# Mutating a minibinder against a Roseimaritima AAA+ ATPase domain protein

The target, an AAA+ ATPase domain-containing protein from Roseimaritima (possibly just one domain of it): MLSLEPTAQRRSGGPPTWRRSNPFATRFIRPGARGFVARHTADPIPDSDLIPGPDPARQIEQLAERFEQVRQAAITGPHGNGKTTLLHSLLPLLRQRFSPIHMWRLNRGERPPAALLAQVVRCNPERLLIIDGFEQLPRVLRYSIVRWMRWRSGRLLVTSHGPVSGLPTLWQAAVPHALARRLTLELLAEYEDFRDTMMACFEEHWQRGQRNLRDLWFAMYDDFERHRLA

The starting binder, 81 residues long: DDEDYLRRNPDNIFVFPFIVDDGDDDDARYRVYIFYFHDDGSLTLLRRFQIRGDDLYDVYLKIDRFIDDDDDDDFFDFLFN

Backbone model:
Amino acid sequence: MLSLEPTAQRRSGGPPTWRRSNPFATRFIRPGARGFVARHTADPIPDSDLIPGPDPARQIEQLAERFEQVRQAAITGPHGNGKTTLLHSLLPLLRQRFSPIHMWRLNRGERPPAALLAQVVRCNPERLLIIDGFEQLPRVLRYSIVRWMRWRSGRLLVTSHGPVSGLPTLWQAAVPHALARRLTLELLAEYEDFRDTMMACFEEHWQRGQRNLRDLWFAMYDDFERHRLA
Amino acid sequence: DDEDYLRRNPDNIFVFPFIVDDGDDDDARYRVYIFYFHDDGSLTLLRRFQIRGDDLYDVYLKIDRFIDDDDDDDFFDFLFN
């Protein structure tokens, strides 16, 4: 057995069934999870919810127009906030405006392909280079790509966890407060006795600046455990 | 003054390595240029040196590790001394 910490649920026999499951357990908040949370696809935030407002498709078109004007930009936001999803929603529009497009996705621990670096060196105003996961590159390589491509008037679109020096931010991918609040309430649908208390915790995290919904829910896991022991 | 500009904008640098000697072993030599990009589009050469690396990416990692030392003054001393 692996329980090193005090197990607060070990008082006097088994607790009621509501005490057996934390609504913020990873099985409920990951993409594709089944359960009491509203079903979320592999992309749990659809494009309409990423771009709040009455016409998300129009707003995505406006982002593509803005990128055409600035030539170089970043889509920023913490991991899990839909940067890659927004990039893929933009891609059909970018293909109408730019040709050719070269796109690279960098995952944690992956060495960038030599072809990516060659495309940076050989950049020109006619090509668009897209780097999804720009934060995975070493800092000096990031600086060098941005400055070299700017000096050469290359076209660059990246996704990153935060602002990228030398690039305007096209869009900061953040879950709107209303959507984050609604999704959190859905996780608490079966926990009415805790709902008001947990939503106060949610608002506190939000006021402190937490905008990554998965990280917020990890913190709320601990909040729930703390409060059910009280 | 170049040091003054860099201290205000430390991420305005460009590191440009290119291979000098590919040799028969896994340990190629690279000549590295570090430039500072000014707002008017001009460049200033801050440093030129040689370094060994497995490939271009390894060279960037070695330079990045030097910058990630907790003492920024060592990096500025390297660039300007």
């Amino acid at each position: 057995m692996l329980s090193l910490e005090p197990t607060a649920q070990r008082r006097s026999g088994g607790p009621p069934t509501w005490r057996r499951s934390n609504p913020f357990a990873t099985r409920f908040i990951r993409p594709g999870a089944r359960g009491f949370v509203a079903r979320h696809t592999a992309d749990p935030i659809p494009d309409s919810d990423l771009i709040p407002g009455p016409d998300p498709a129009r707003q995505i078109e406006q982002l593509a127009e803005r990128f055409e004007q600035v030539r170089q930009a970043a889509i920023t936001g913490p991991h899990g906030n839909g940067k890659t999803t927004l990039l893929h929603s933009l891609l059909p529009l970018l293909r109408q405006r730019f040709s050719p497009i070269h796109m690279w996705r960098l995952n944690r621990g992956e060495r960038p392909p030599a072809a990516l670096l060659a495309q940076v060196v050989r950049c020109n105003p006619e090509r668009l280079l897209i780097i999804d996961g720009f934060e995975q590159l070493p800092r000096v390589l990031r600086y060098s790509i941005v400055r070299w491509m700017r000096w050469r008037s290359g076209r660059l679109l990246v996704t990153s966890h935060g602002p990228v020096s030398g690039l305007p931010t096209l869009w900061q991918a953040a879950v709107p407060h209303a959507l984050a609040r609604r999704l959190t309430l859905e996780l608490l649908a079966e926990y009415e006795d805790f709902r008001d208390t947990m939503m106060a915790c949610f608002e506190e995290h939000w006021q402190r600046g937490q905008r990554n919904l998965r990280d917020l829910w990890f913190a709320m896991y601990d909040d729930f455990e703390r409060h059910r022991l009280a | 003054d170049d040091e003054d500009y860099l201290r205000r904008n430390p991420d305005n640098i460009f590191v440009f390595p290119f291979i000098v000697d590919d040799g028969d072993d896994d340990d190629a030599r690279y000549r590295v240029y570090i430039f500072y990009f000014h707002d008017d589009g001009s460049l200033t050469l801050l440093r030129r040196f040689q370094i060994r690396g497995d490939d271009l990416y390894d060279v960037y990692l070695k330079i990045d590790r030097f910058i990630d030392d907790d003492d920024d003054d060592d990096f500025f001393d390297f660039l300007f001394n």

The site takes in target residues from Arg111 to Leu117 and from Leu137 to Trp151, along with Ser165. Residues numbered above 100 belong to the target, and all others to the binder. Every structure and binding effect here, however plausible, is computed rather than measured. Each design is made from the running best and compared with it.

## The strands facing Ser144 to Trp151

Q: Design 1 mutates Phe14 to Leu in the first strand, where the phenylalanine packs against Ser144 and Trp148. Would you keep it or drop it?

A: Keep it; predicted binding improves, and it becomes the running best. Leucine touches the same two residues, so the contacts don't explain the gain. A smaller hydrophobic side chain may simply fit more easily.

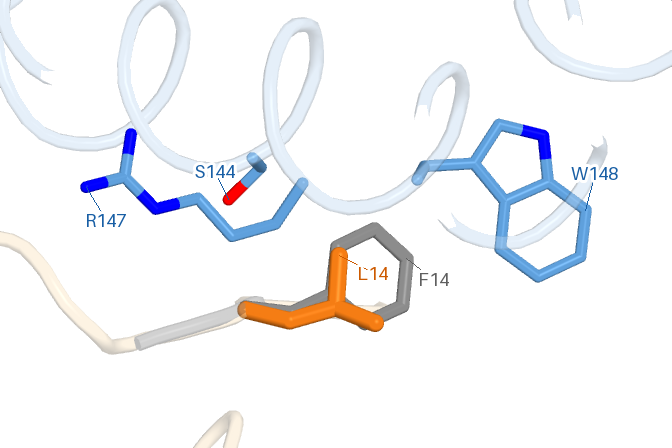
Phe14 to Leu beside Ser144, Arg147 and Trp148, with the old side chain gray, the new one orange and target residues blue. These views use one predicted model apiece and draw its polar contacts as dashes; the text follows the consensus of the predictions, so the two can differ.

Q: Design 2 mutates Val15 to Ala. The valine's backbone hydrogen-bonds to Ser144. Is this better, worse or a tie?

A: A predicted tie, so Val15 stays. The hydrogen bond survives, probably because it needs no particular side chain, although Tyr57 loses contact with Leu141.

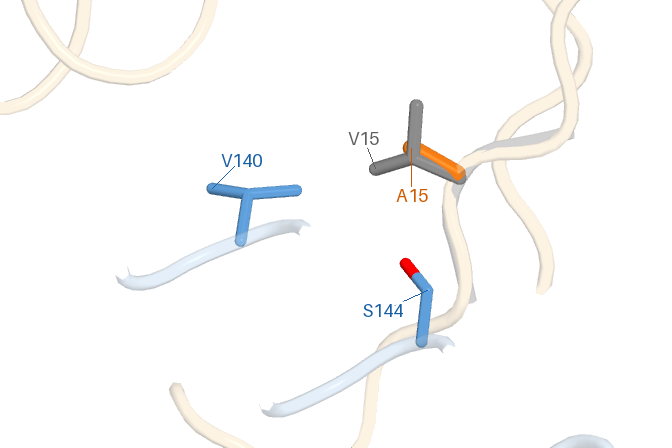
Val15 to Ala, with Val140 and Ser144.

Q: Design 3 mutates Phe37 to Tyr in the second strand, where the ring lies against Arg147, Arg150 and Trp151. Can I order it without worrying about losing binding?

A: No, predicted binding drops sharply, and Phe37 stays. The variant has no reliable pose to inspect. Tyrosine adds only a hydroxyl, which suggests that a polar tip is poorly tolerated here.

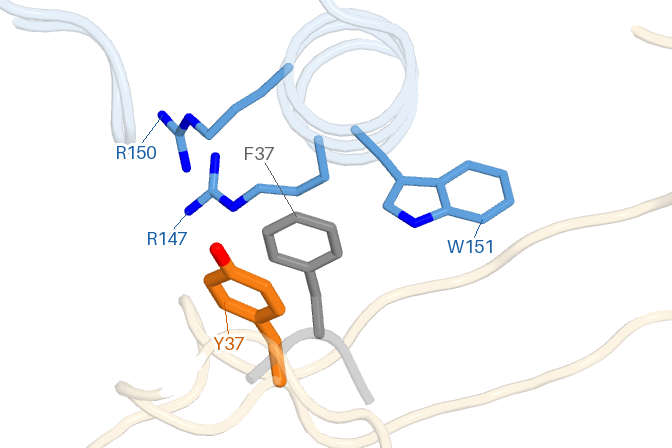
Phe37 to Tyr, with Arg147, Arg150 and Trp151.

Q: Design 4 mutates Phe16 to Met, at a first-strand position with no consistent target contact. Keep or drop?

A: Keep it; modelled binding improves, making this the running best. Methionine packs against Trp148. Its flexible chain may reach the indole ring where the stiffer phenylalanine cannot.

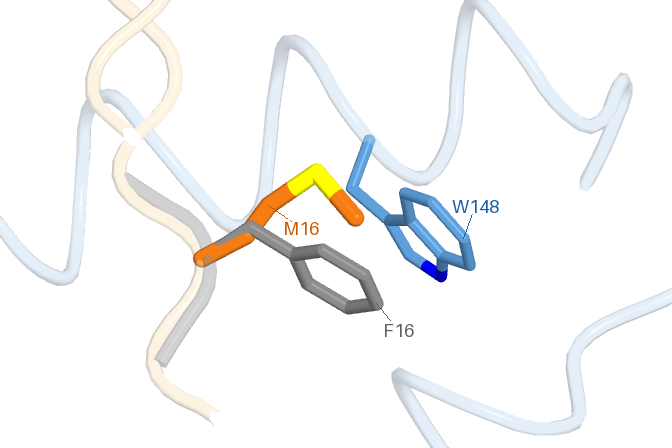
Phe16 to Met near Trp148, with the old binder laid onto the new pose.

## The loops and the second helix

Q: Design 5 mutates Asp11 to Glu, Asp54 to Arg, Leu61 to Glu and Ile67 to Leu. In a loop, Asp11 touches Tyr143, hydrogen-bonds to Ser165, and holds Arg147 by a salt bridge and a backbone hydrogen bond. Asp54, in another loop, has no regular partner. On the helix, Leu61 touches Pro138, while Ile67 packs against Arg139 and Val140 and makes a backbone hydrogen bond to Arg139. Which tag fits: better, worse or tie?

A: Better, by prediction, and all four carry forward. Glu11 gives up Tyr143 and Arg147, keeps Ser165 and reaches Gly166. The other three positions keep their previous contacts or lack of them. Elsewhere, the His38 backbone bonds to Arg147, which Leu14 stops touching, and Tyr57 trades Pro138 for Leu117 and a hydrogen bond to the Pro113 backbone. These adjustments may help, but no single mutation can be credited.

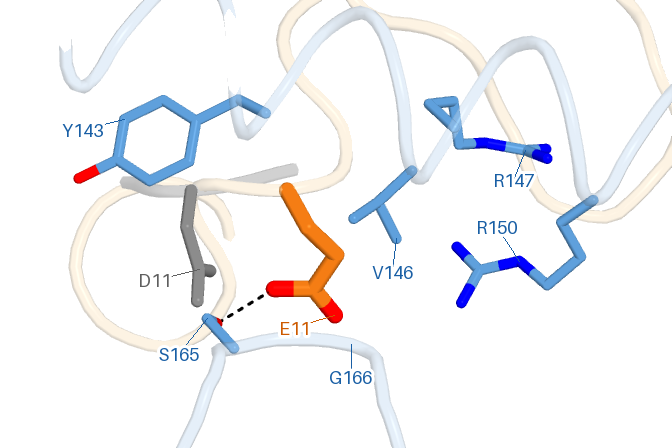
Asp11 to Glu, with Tyr143, Arg147, Ser165 and Gly166.

Q: Design 6 mutates Ile13 to Tyr, Tyr57 to Ile and Ile63 to Tyr. Ile13, in the first strand, grazes Tyr143 and Ser144. On the helix, Tyr57 packs against Pro112, Pro113, Leu117 and Leu141 and bonds to the Pro113 backbone, while Ile63 touches Val140. Is it safe to order?

A: No, binding is expected to fall steeply, so none is kept. The pose shifts: Tyr13 has no stable contact, Tyr63 still meets Val140, and Glu11 leaves Ser165 and Gly166, though Leu14 gains Arg147 and Phe18 gains Trp148. Ile57 touches Arg111, Pro112, Leu117 and Pro138, but loses Leu141 and the hydrogen bond. Removing the tyrosine's ring and hydroxyl is a plausible cause, though not an isolated one.

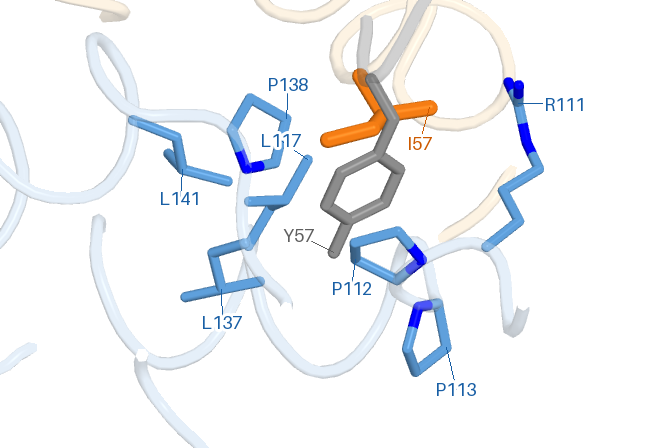
Tyr57 to Ile, with Arg111, Pro112, Pro113, Leu117, Pro138 and Leu141.

Q: Design 7 mutates Arg8 to Glu, Ile13 to Leu and Asp64 to Ser. Arg8, in the first helix, does not engage the target, and Ile13 brushes Tyr143 and Ser144. Asp64 touches Pro138, forms a salt bridge with Arg139, and hydrogen-bonds to the backbone of Arg139 and Val140. Would you keep this one?

A: Keep it; computed binding improves, and it is the new running best. Glu8 makes no steady contact, and Leu13 only skims Tyr143, Ser144 and Arg147. Ser64 retains both hydrogen bonds, suggesting that these matter more than the lost salt bridge. Glu11 regains Tyr143 and its backbone bond to Arg147 while leaving Gly166, and Val15 meets Val140. Asn12 loses its bond to Arg147, and Pro10 its packing against Tyr143. Which mutation helps is unresolved.

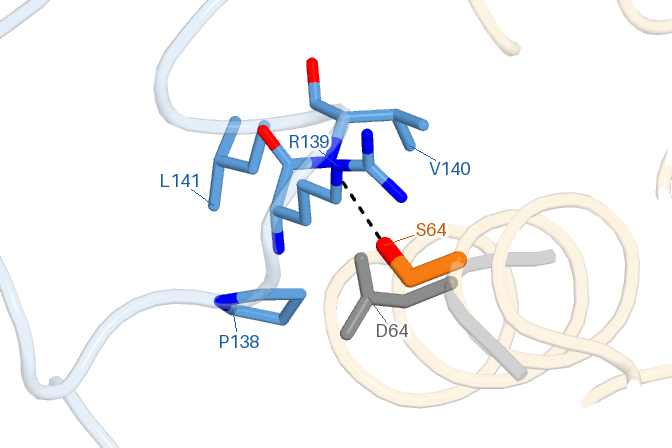
Asp64 to Ser, with Pro138, Arg139, Val140 and Leu141.

Q: Design 8 mutates Glu11 to Asp, Leu13 to Ile, Leu56 to Glu and Leu67 to Ile. Glu11 rests against Tyr143, Arg147 and Ser165, with a backbone bond to Arg147, and Leu13 lightly touches the target helix. Leu56 packs against Leu117, and Leu67 against Arg139. Better, worse or tie?

A: Much worse in the prediction, with no trustworthy pose, so it is set aside. Three mutations restore starting residues, which makes Glu56 the natural suspect: it replaces a hydrophobic partner of Leu117 with a charge. The reversions could also contribute.

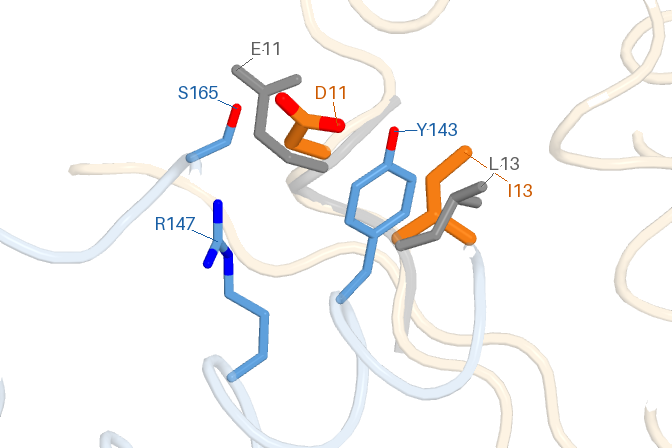
Glu11 to Asp and Leu13 to Ile near Tyr143, Arg147 and Ser165, laid onto the earlier design's pose.

Q: Design 9 mutates Pro10 to Gly, in the loop before the first strand. The proline makes only glancing contact with Arg139 and Tyr143. Can I order it without risking binding?

A: No, predicted binding drops heavily, and Pro10 stays. Glycine still brushes Tyr143, and Leu67 loses Arg139, which hardly accounts for so large an effect. Proline restricts the backbone whereas glycine frees it, so the loop may lose a useful shape.

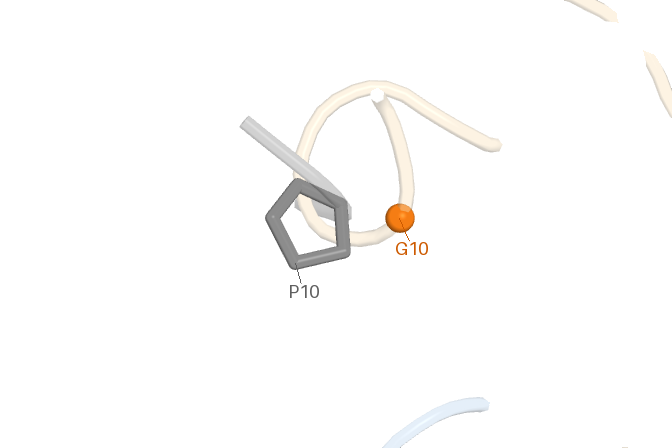
Pro10 to Gly, with the old binder laid onto the new pose and no target residue close enough to draw.

Q: Design 10 mutates Tyr60 to Ile. This helix residue lies across Pro138, Val140 and Leu141. Keep it or drop it?

A: Drop it; modelled binding suffers badly. Ile60 keeps Pro138 and Val140 but misses Leu141. Glu11 loses its backbone bond to Arg147, and both Leu14 and Val15 lose Ser144. New contacts, Pro10 with Tyr143 and Glu11 with Val146 and Arg150 (a salt bridge), do not compensate. The large ring probably fills this hydrophobic patch and helps seat the strand as well.

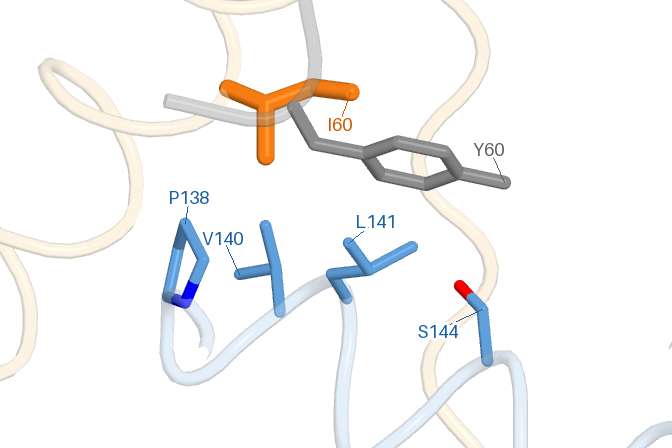
Tyr60 to Ile, with Pro138, Val140, Leu141 and Ser144.

## Across the sheet and helices

Q: Design 11 mutates Leu13 to Tyr, Phe37 to Tyr, Leu56 to Met and Leu67 to Ile. Leu13 grazes Tyr143, Ser144 and Arg147, and Phe37 packs against Arg147, Arg150 and Trp151. Leu56 meets Leu117, and Leu67 meets Arg139. How would you tag it?

A: Far worse, as computed, and nothing carries forward. Ile67 switches to Val140 and the other three keep their partners, so the contacts explain little. Tyr37 is the leading suspect, since it is predicted to be damaging on its own in design 3.

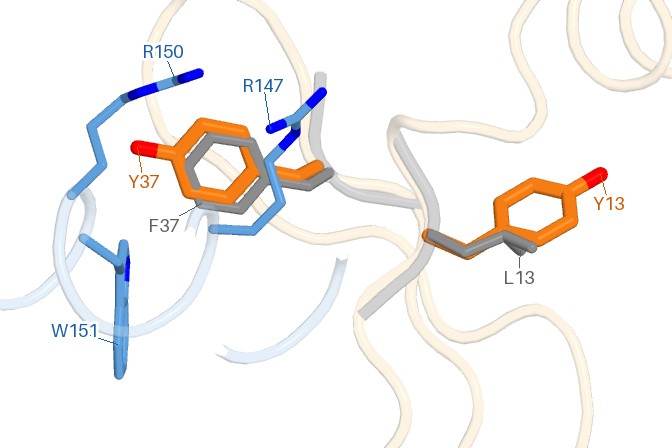
Phe37 to Tyr and Leu13 to Tyr, with Arg147, Arg150 and Trp151.

Q: Design 12 mutates Ile51 to Met, in the third strand, where isoleucine has no lasting target contact. Can I order it without losing binding?

A: Yes, binding is expected to hold steady, though the running best is unchanged. Methionine doesn't engage the target either, which probably explains the tie.

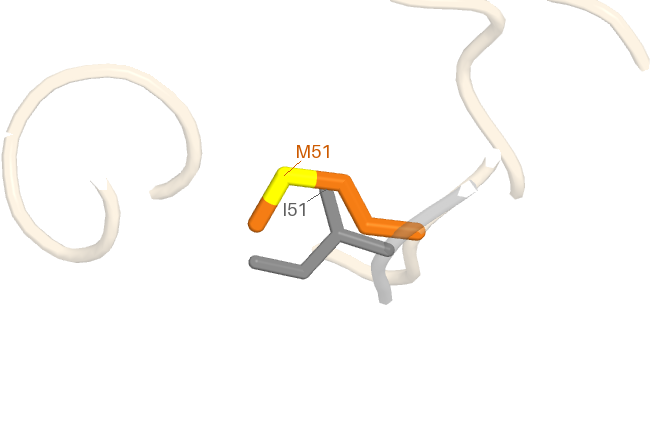
Ile51 to Met, with no target residue near enough to show.

Q: Design 13 mutates Arg29 to Leu in the second strand, Phe66 to Met in the second helix and Asp72 to Asn in the third helix. None of the three consistently touches the target. Keep or drop?

A: Either way; predicted binding stays about level, and the running best stands. The replacements also stay off the interface, so their chemistry seems to matter little there.

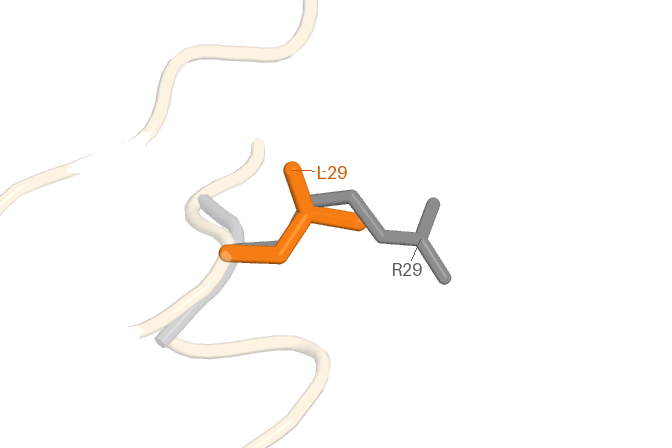
Arg29 to Leu, with no target residue within drawing range.

Q: Design 14 mutates Glu11 to Met, Leu14 to Asn, Phe37 to Trp and Tyr57 to Asp. Glu11 contacts Tyr143, Arg147 and Ser165, and Leu14 contacts Ser144, Arg147 and Trp148. Phe37 lies against Arg147, Arg150 and Trp151. Tyr57 covers Pro112, Pro113, Leu117 and Leu141 and bonds to the Pro113 backbone. Better, worse or tie?

A: Predicted to be far worse, with no dependable pose, so it is dropped. Asn14 and Asp57 bring polar groups to largely hydrophobic surfaces, and Trp37 may be too bulky, but the blame cannot be divided.

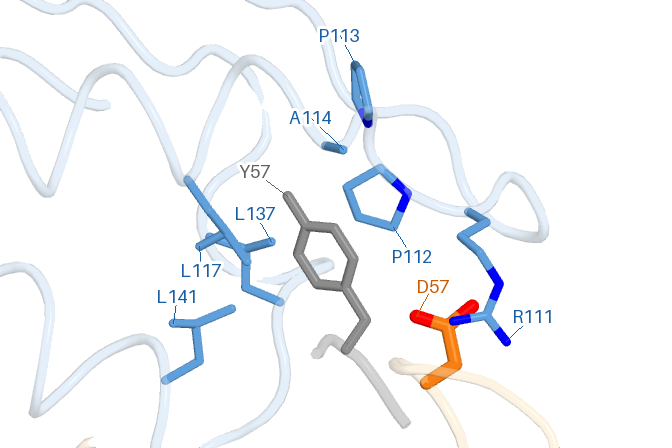
Tyr57 to Asp near Pro112, Pro113, Leu117 and Leu141, laid onto the earlier design's pose.

Q: Design 15 mutates Leu13 to Ala, Leu14 to Asn, Asp58 to Ser and Glu61 to Pro. Leu13 skims the target helix, and Leu14 packs against Ser144, Arg147 and Trp148. On the binder's second helix, Asp58 grazes Arg111 and Glu61 touches Pro138. Can I order this without worry?

A: No, a large loss of binding is predicted, and the running best stays. No convincing pose emerges. Asn14 again removes a hydrophobic partner of Trp148, and Pro61 may distort the helix, though neither is tested alone.

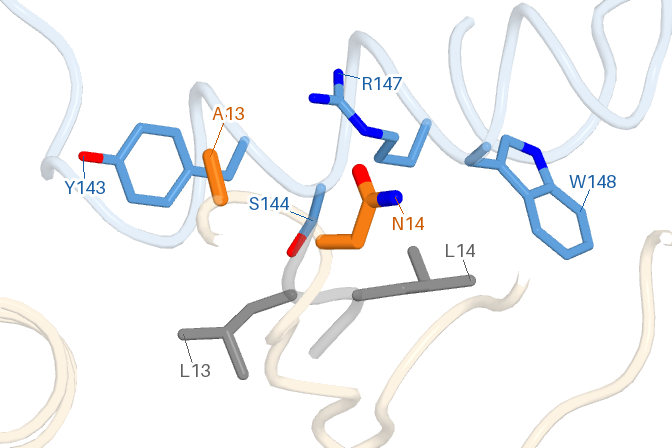
Leu14 to Asn and Leu13 to Ala near Tyr143, Ser144, Arg147 and Trp148, laid onto the earlier design's pose.

## The whole interface

The overall best is design 7, which also carries the mutations of designs 1, 4 and 5. It is predicted to bind far better than the start, with a confidently modelled interface.

Its sequence: DDEDYLRENPENLLVMPFIVDDGDDDDARYRVYIFYFHDDGSLTLLRRFQIRGRDLYDVYEKISRFLDDDDDDDFFDFLFN

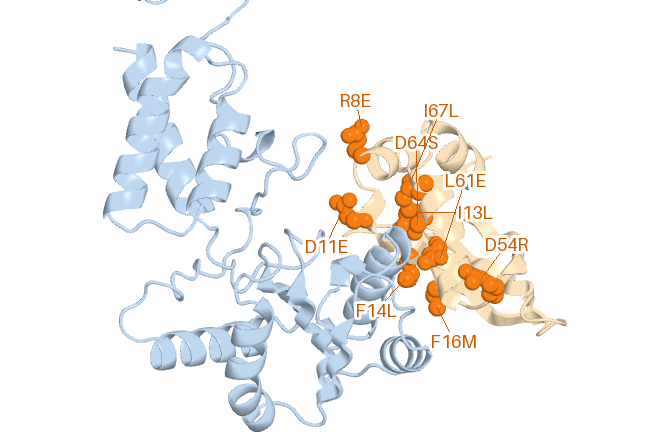
The final complex, with the target pale blue, the binder pale orange and side chains that differ from the start as orange spheres.

Along the target helix, the predictions favor hydrophobic partners for its tryptophans: leucine at 14 and methionine at 16 against Trp148, and phenylalanine at 37 against Trp151 and the neighboring arginines. Backbone hydrogen bonds join Glu11 to Arg147 and Val15 to Ser144, and alanine serves about as well at 15.

On the binder's second helix, the predictions favor tyrosine at 60 over Pro138, Val140 and Leu141. The best design also has Tyr57 by Pro113, Leu56 against Leu117, Ile63 against Val140, Leu67 against Arg139, and a small hydrogen-bonding residue at 64, though none of these is tested singly. Asp55 and Asp68 form salt bridges with Arg111 and Arg139, while Arg54 sits near the like charge of Arg111 and is not shown to help.

The predictions argue most clearly against glycine at 10, tyrosine at 37 and isoleucine at 60. With less certainty, since these come in groups, they disfavor asparagine at 14, acidic residues at 56 or 57, and proline within the second helix.